The target is a DUF982 domain-containing protein from Mesorhizobium.

Target sequence: MSVRTFESPVFVRASEDLILEIACLEDAFDFLDEWPKHQRGIVYETAKRACHRAFDGLIPLKVARDAFAGFARSVKILEDVATTMPWITARRSGETGGVAA

Starting nanobody, numbered sequentially rather than by an antibody scheme: EVQLVESGGGLVKPGGSLRLSCAASGFLIPQRRTAWFRQAPGKEREFVSKIGLLGQTDYADSVKGRFTISRDNAKNSLYLQMNSLRAEDTAVYYCARIYVSLPPDYGIWGQGTLVTVSS

The two are predicted to dock like this:
């Protein structure tokens, strides 16, 4: 089965030195599964639910992507790579990847 | 192209140690969930250890305390340090890039490296 690719990736900061590219629903599930349990608030649960509904074909991938981005913003890990690292968005392939910060 | 290449397998006596390596190309090891699996002759492939996107590690109960997963981002490599080896650890060991939401068969797998633990 192929992955469910977002129309544009969401970039999140995993550490001072690492930015992750969340390019598909499967990437989002992996990230949410690893997010610390004590930091899982309402916005996290909303994103997780949206990703599950998109996985089941009940809502568009874009809605899940935007919910995930909202979660990333709420915990202050969302990166605007297009503004700060424009070379990344200009040359990206469909493969999930990222750059060191 | 995405590839994983395992190395470091061999023949060791019980109680011995080995360190397996997995070199990745086509992606960065820290960008994906990566894991070690093993398959003994006549058995199904089984989970051994994984390291997550945020660096957290997990182990099968049968190897906890004896095996250690790690990664080296500069060498783009995943490692499995295997100590106190037992005959039941004999298997082909596979490095894999996997998703939590998909069956392991949809991941990317290496060709495997054979570990034999025998007197």
């Amino acid at each position: 089965m192929s992955v469910r690719t977002f129309e544009s990736p969401v970039f999140v900061r995993a550490s001072e030195d690492l930015i992750l590219e969340i390019a598909c629903l499967e990437d989002a599930f992996d990230f949410l599964d690893e997010w610390p349990k004590h930091q899982r608030g309402i916005v996290y649960e909303t994103a997780k639910r949206a990703c599950h509904r998109a996985f089941d074909g009940l809502i568009p991938l874009k809605v899940a992507r935007d919910a995930f981005a909202g979660f990333a913003r709420s915990v202050k890990i969302l990166e605007d790579v297009a503004t700060t690292m424009p070379w990344i968005t200009a040359r990206r392939s469909g493969e999930t990847g990222g750059v060191a910060a | 192209e995405v590839q994983l290449v395992e190395s470091g397998g061999g023949l060791v006596k019980p109680g011995g140690s080995l360190r397996l390596s997995c070199a990745a190309s086509g992606f960065l090891i820290p960008q994906r969930r990566t894991a070690w699996f093993r398959q003994a002759p006549g058995k199904e492939r089984e989970f051994v250890s994984k390291i997550g996107l945020l660096g957290q590690t997990d182990y099968a109960d049968s190897v906890k305390g004896r095996f250690t997963i790690s990664r080296d981002n500069a060498k783009n490599s995943l490692y499995l340090q295997m100590n106190s080896l037992r005959a039941e650890d004999t298997a082909v060991y596979y490095c894999a890039r996997i998703y939590v939401s998909l069956p392991p068969d949809y991941g990317i797998w290496g060709q495997g490296t054979l570990v034999t633990v025998s007197s």

All structures and changes in binding described here are computed predictions, unconfirmed by measurement.

## Trial 1

Q: What happens with F27S/R97G, which shrinks side chains in the binder's CDR1 and CDR3 loops?

A: The predicted effect is negative, and the starting design stays. Neither Phe27 nor Arg97 has a steady target contact, yet the variant cannot be placed reliably. They may support the binder's own loops.

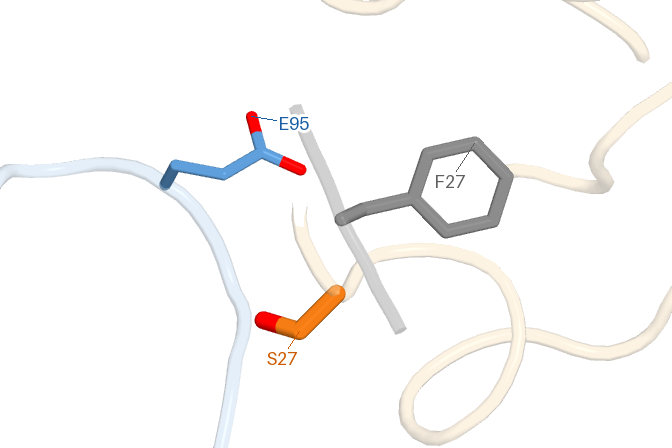
F27S near target Glu95, overlaid on the earlier design's pose, with the old side chain gray, the new one orange and the target blue. Each close-up shows one of several predicted models, with close polar atoms joined by dashes; only those that persist from model to model count as bonds in the text.

## Trial 2

Q: How does Q31Y/R33N, in CDR1, fare?

A: It is computed to be unfavorable and is dropped. Binder Gln31 hydrogen-bonds to the backbone of target Ile19 and Gly98, while binder Arg33 forms salt bridges with target Asp30, Asp33 and Glu34. Disturbing either set could be costly, but the variant's pose is uncertain.

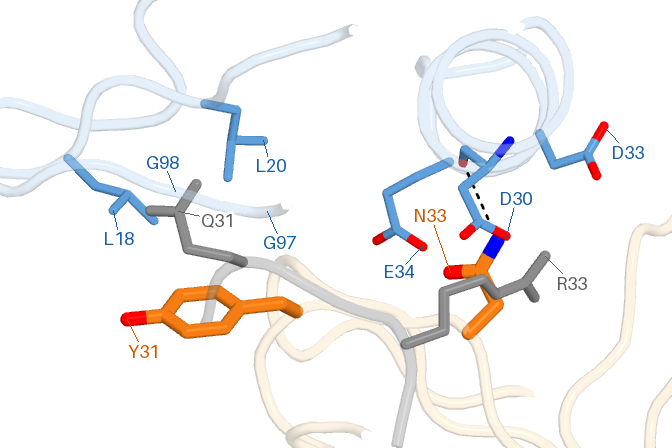
Q31Y/R33N with target Leu20, Asp30, Asp33, Glu34 and Gly98.

## Trial 3

Q: What follows when R32Y trades a CDR1 charge for an aromatic ring?

A: The variant is more likely to bind, by the model, and becomes the best design so far. A salt bridge to target Asp27 gives way to glancing contacts with target Asp27, Thr96 and Gly97. Binder Gly55 gains a backbone hydrogen bond to target Glu34, while binder Gln31 and Arg33 lose some contacts. This lone edit earns the credit, perhaps by letting the loops settle differently.

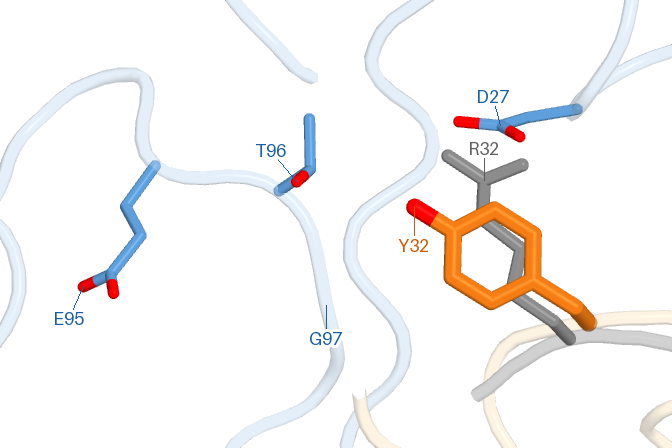
R32Y with target Asp27, Thr96 and Gly97.

## Trial 4

Q: What does L28W/L54Y, putting aromatics in CDR1 and CDR2, do?

A: The predicted effect is strongly negative, so both leucines stay. Binder Leu28 only grazes target Gly98, but binder Leu54 nestles against target Ala14, Phe31, Glu34 and Trp35. Tyrosine may fit that largely nonpolar patch poorly, though there is no dependable pose to check.

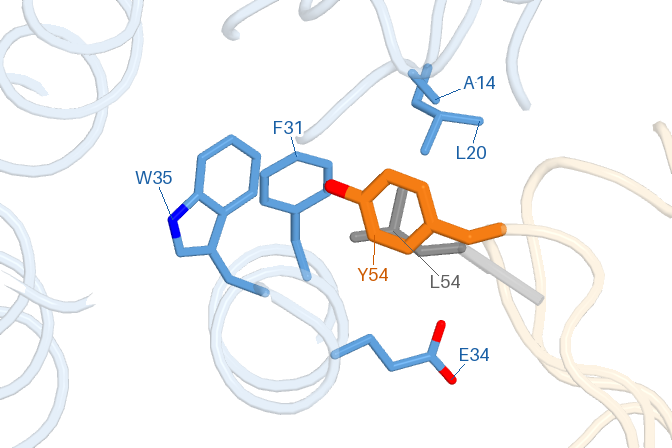
L54Y with target Ala14, Phe31, Glu34 and Trp35.

## Trial 5

Q: How does L53D/S101N, in CDR2 and CDR3, compare with the best design so far?

A: It is less likely to bind, by the model, and is set aside. Unlike leucine, binder Asp53 does not pack against target Asp30 and Phe31, and it puts a negative charge near target Glu34. Binder Asn101 keeps serine's contact with target Phe29. Repulsion and lost packing plausibly outweigh the polar contacts gained elsewhere.

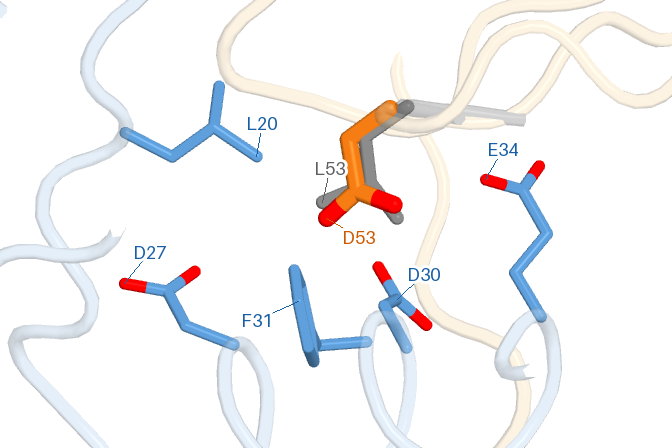
L53D with target Leu20, Asp30, Phe31 and Glu34.

## Trial 6

Q: L54V/L102F keeps a CDR2 and a CDR3 position hydrophobic. What is the outcome?

A: The pair is computed to be highly unfavorable and is not kept. Valine may be too short to span target Ala14, Phe31 and Trp35 as leucine does, or phenylalanine may crowd target Glu26, where binder Leu102 rests. Without a trustworthy pose, both remain guesses.

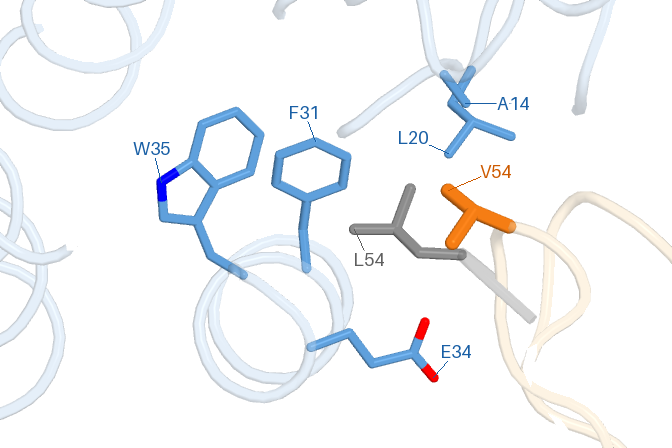
L54V with target Ala14, Phe31 and Trp35.

## Trial 7

Q: What comes of P30A/Y99V, in CDR1 and CDR3?

A: Binding is much less likely, by the model, and the edits are dropped. Binder Pro30 lies against target Leu18, and binder Tyr99 against target Val3, Glu26 and Asp27. The variant has no convincing placement, possibly because it lacks proline's rigidity or tyrosine's broad surface.

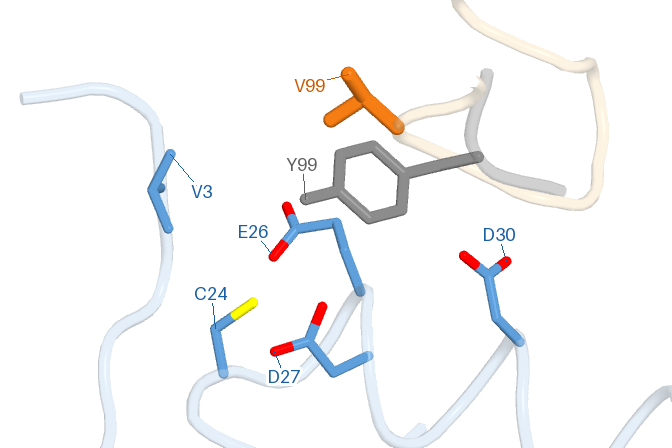
Y99V with target Val3, Glu26 and Asp27.

## Trial 8

Q: Which way does Q31T/Y106F, in CDR1 and CDR3, move the prediction?

A: The predicted effect is negative, so neither edit is retained. Binder Thr31 touches target Leu20, Gly97 and Gly98 but lacks glutamine's hydrogen bonds to the backbone of target Glu21 and Gly98. Binder Phe106 meets target Met1 as tyrosine does, while binder Gly55 loses its bond to target Glu34. The missing hydrogen bonds are a plausible cause.

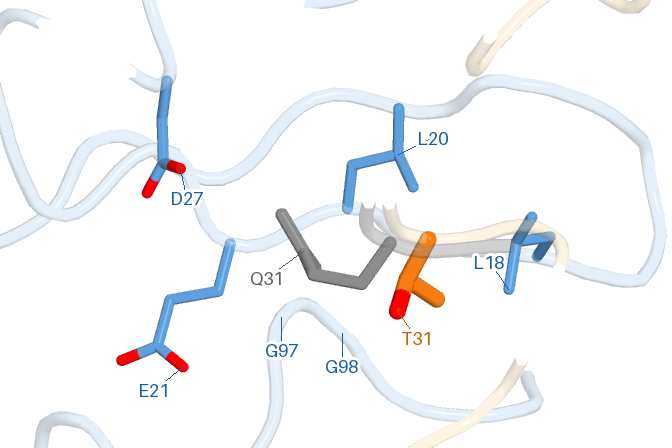
Q31T with target Leu20, Glu21, Gly97 and Gly98.

## Trial 9

Q: R33L/Y106E removes a positive charge from CDR1 and adds a negative one to CDR3. What results?

A: The pair is computed to be favorable and is carried forward. Binder position 33 exchanges a salt bridge with target Asp33 for packing against target Asp30, and binder position 106 loosens its contact with target Met1. Exposed salt bridges often contribute little because water competes for the charges, so leucine's packing may be worth more, although neither edit is tested alone.

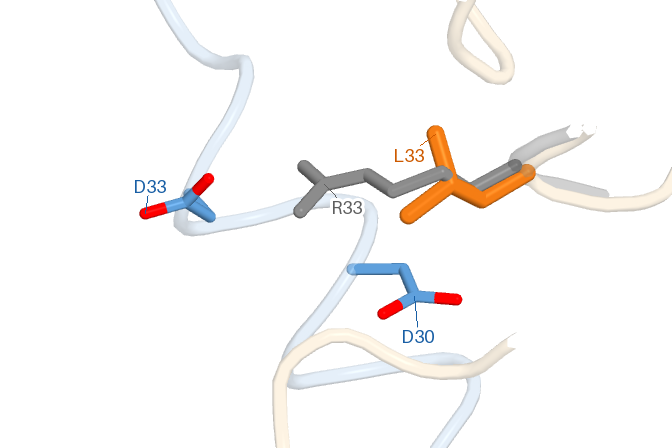
R33L with target Asp30 and Asp33.

## Trial 10

Q: What is the effect of V100I/S101D, at neighboring CDR3 positions?

A: The variant is less likely to bind, by the model, and is discarded. Like valine, binder Ile100 contacts target Phe29, Asp30 and Asp33, and binder position 101 still meets target Phe29. These contacts do not explain the result, though an added carboxylate may be unwelcome beside this acidic helix.

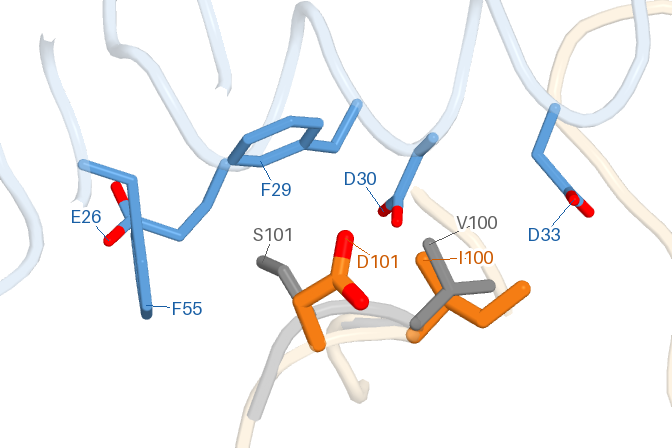
V100I/S101D with target Glu26, Phe29, Asp30 and Asp33.

## Trial 11

Q: How does G52I/S101T, adding branched side chains to CDR2 and CDR3, turn out?

A: It is computed to be very unfavorable, leaving the best design so far unchanged. Binder Gly52 just brushes target Glu34, and binder Ser101 sits against target Phe29. No reliable complex emerges, perhaps because isoleucine needs room that glycine does not.

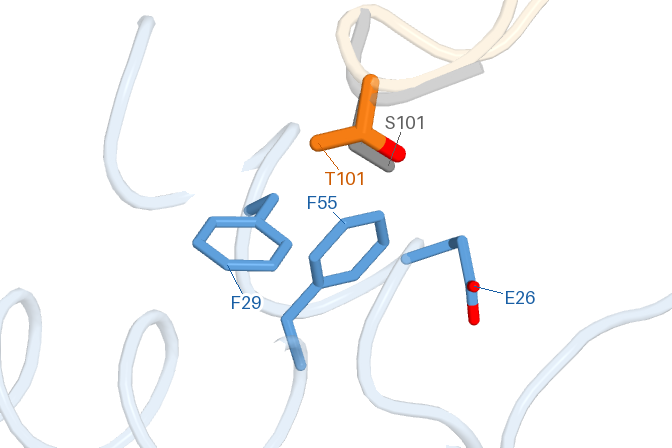
S101T with target Glu26, Phe29 and Phe55.

## Trial 12

Q: What does the model make of L33M/G52S, in CDR1 and CDR2?

A: The predicted effect is strongly negative, and both edits are dropped. Binder Met33 retains little of leucine's contact with target Asp30. Binder Ser52 gains a hydrogen bond to target Glu34, but the backbones of binder Gly55 and Gln56 lose theirs, and binder Leu54 leaves target Trp35. The new bond may come at the expense of the loop's overall fit.

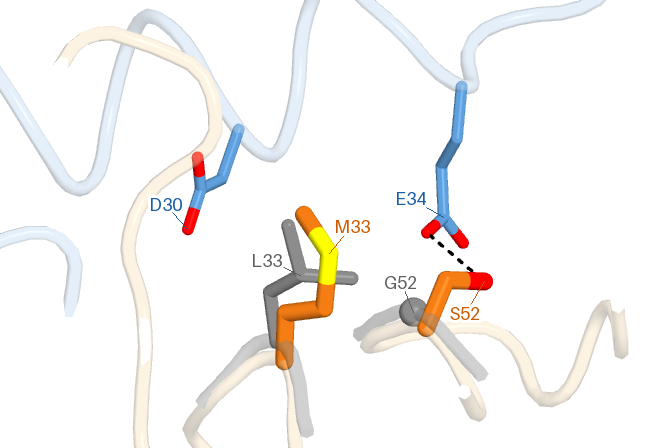
L33M/G52S with target Asp30 and Glu34.

## Trial 13

Q: What happens with G55A/Q56I, side by side in CDR2?

A: The predicted effect is positive, making this the best design so far. Both positions keep their backbone hydrogen bonds to target Glu34, and isoleucine packs against it as glutamine does. Binder Gln31 regains contacts with target Ile19 and Leu20 while losing packing against target Glu21. The local contacts leave the gain unexplained, though a less flexible loop might contribute.

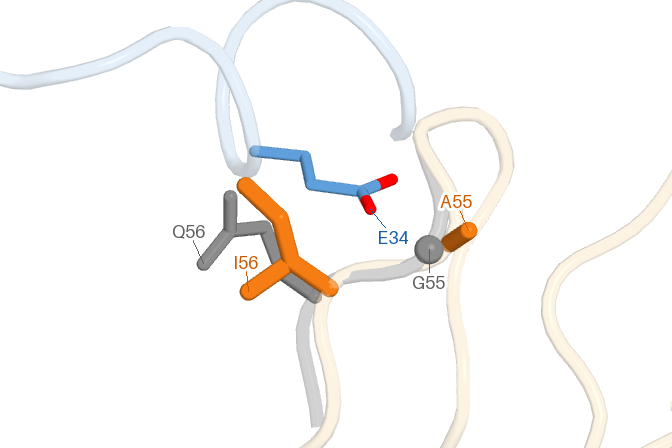
G55A/Q56I with target Glu34.

## Trial 14

Q: How does L53R/Y99D, placing charges in CDR2 and CDR3, fare?

A: It is far less likely to bind, by the model, and is not adopted. Binder Leu53 rests on target Leu20, Asp30 and Phe31, and binder Tyr99 on target Met1, Val3 and Glu26. The new pose is uncertain, but arginine may suit leucine's partly nonpolar site poorly, and aspartate may repel target Glu26.

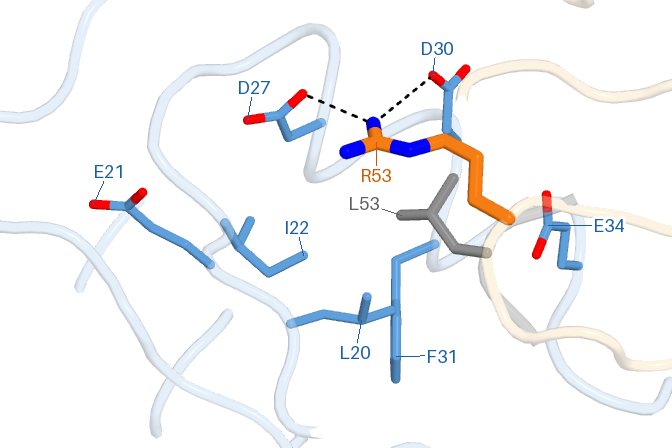
L53R with target Leu20, Asp30, Phe31 and Glu34.

## Trial 15

Q: What follows from L33K/Y99L, in CDR1 and CDR3?

A: The pair is computed to be highly unfavorable and is set aside. Binder Lys33 replaces packing against target Asp30 with a salt bridge to target Asp33. Binder Leu99 keeps target Glu26 but loses target Met1 and Val3, and binder Gln31, Ser101 and Leu102 also lose contacts. The salt bridge apparently cannot offset a looser CDR3.

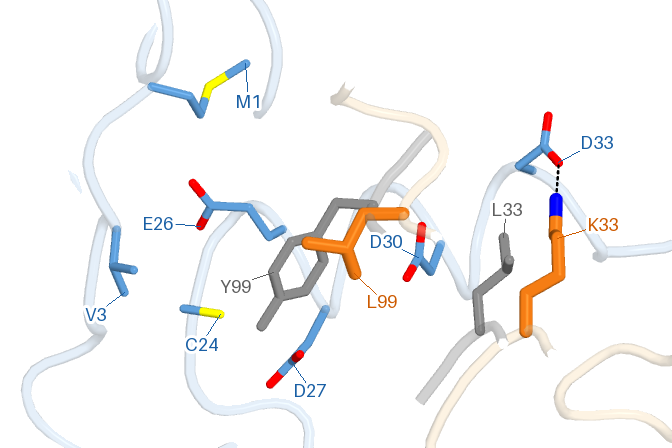
L33K/Y99L with target Met1, Val3, Glu26, Asp30 and Asp33.

## Trial 16

Q: What is the outcome of L33N/G52A, in CDR1 and CDR2?

A: The predicted effect is large and negative, so neither edit stays. Binder Asn33 hydrogen-bonds to target Asp30 in place of leucine's packing. Binder Ala52 presses on target Glu34, and binder Ala55 loses its backbone bond to that residue. As in trial 12, a side chain at position 52 may displace the loop, but position 33 also changes both times.

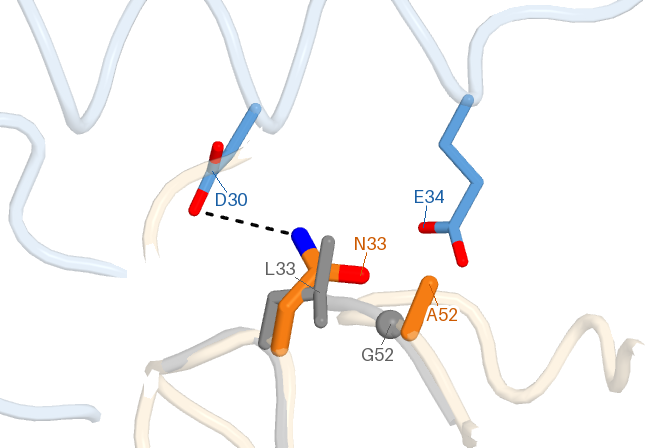
L33N/G52A with target Asp30 and Glu34.

## What the predictions favor

The best design overall comes from trial 13. It carries R32Y/L33-containing CDR1 changes along with those in the other loops, in full R32Y/R33L/G55A/Q56I/Y106E, and is predicted to be far more likely to bind than the start, with a confidently modelled interface.

Final sequence: EVQLVESGGGLVKPGGSLRLSCAASGFLIPQYLTAWFRQAPGKEREFVSKIGLLAITDYADSVKGRFTISRDNAKNSLYLQMNSLRAEDTAVYYCARIYVSLPPDEGIWGQGTLVTVSS

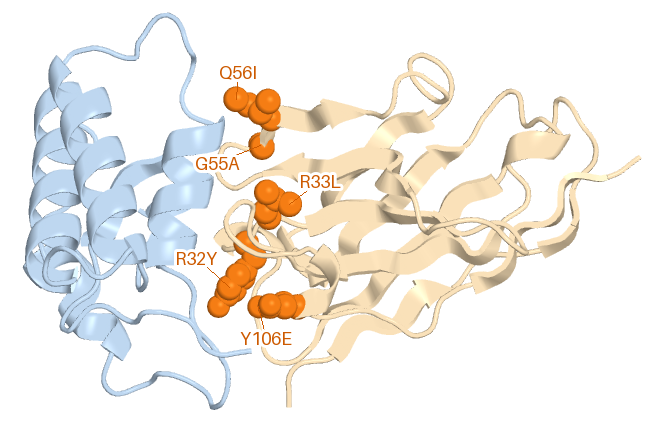
The final complex, with the target pale blue, the binder pale orange and side chains that differ from the start as orange spheres.

In the binder's CDR2, the predictions favor leucines at 53 and 54 against the nonpolar patch around target Phe31, glycine at 52, and backbone hydrogen bonds from both leucines, Ala55 and Ile56 to target Glu34. In CDR1, they favor Pro30 against target Leu18, a glutamine at 31 that reaches the target's backbone, Tyr32, which ends up hydrogen-bonded to target Thr96, and leucine at 33. In CDR3, they favor a broad aromatic at 99, with compact Val100 and Ser101 against target Phe29 and Leu102 against target Glu26.

The changes to avoid appear to be adding a side chain at binder position 52, resizing 54, shrinking 99, and putting charge at 53 or an acid at 101, though all rest on paired edits. Although the target surface is acidic, the predictions favor close packing and backbone hydrogen bonds over salt bridges from binder positions 32 and 33.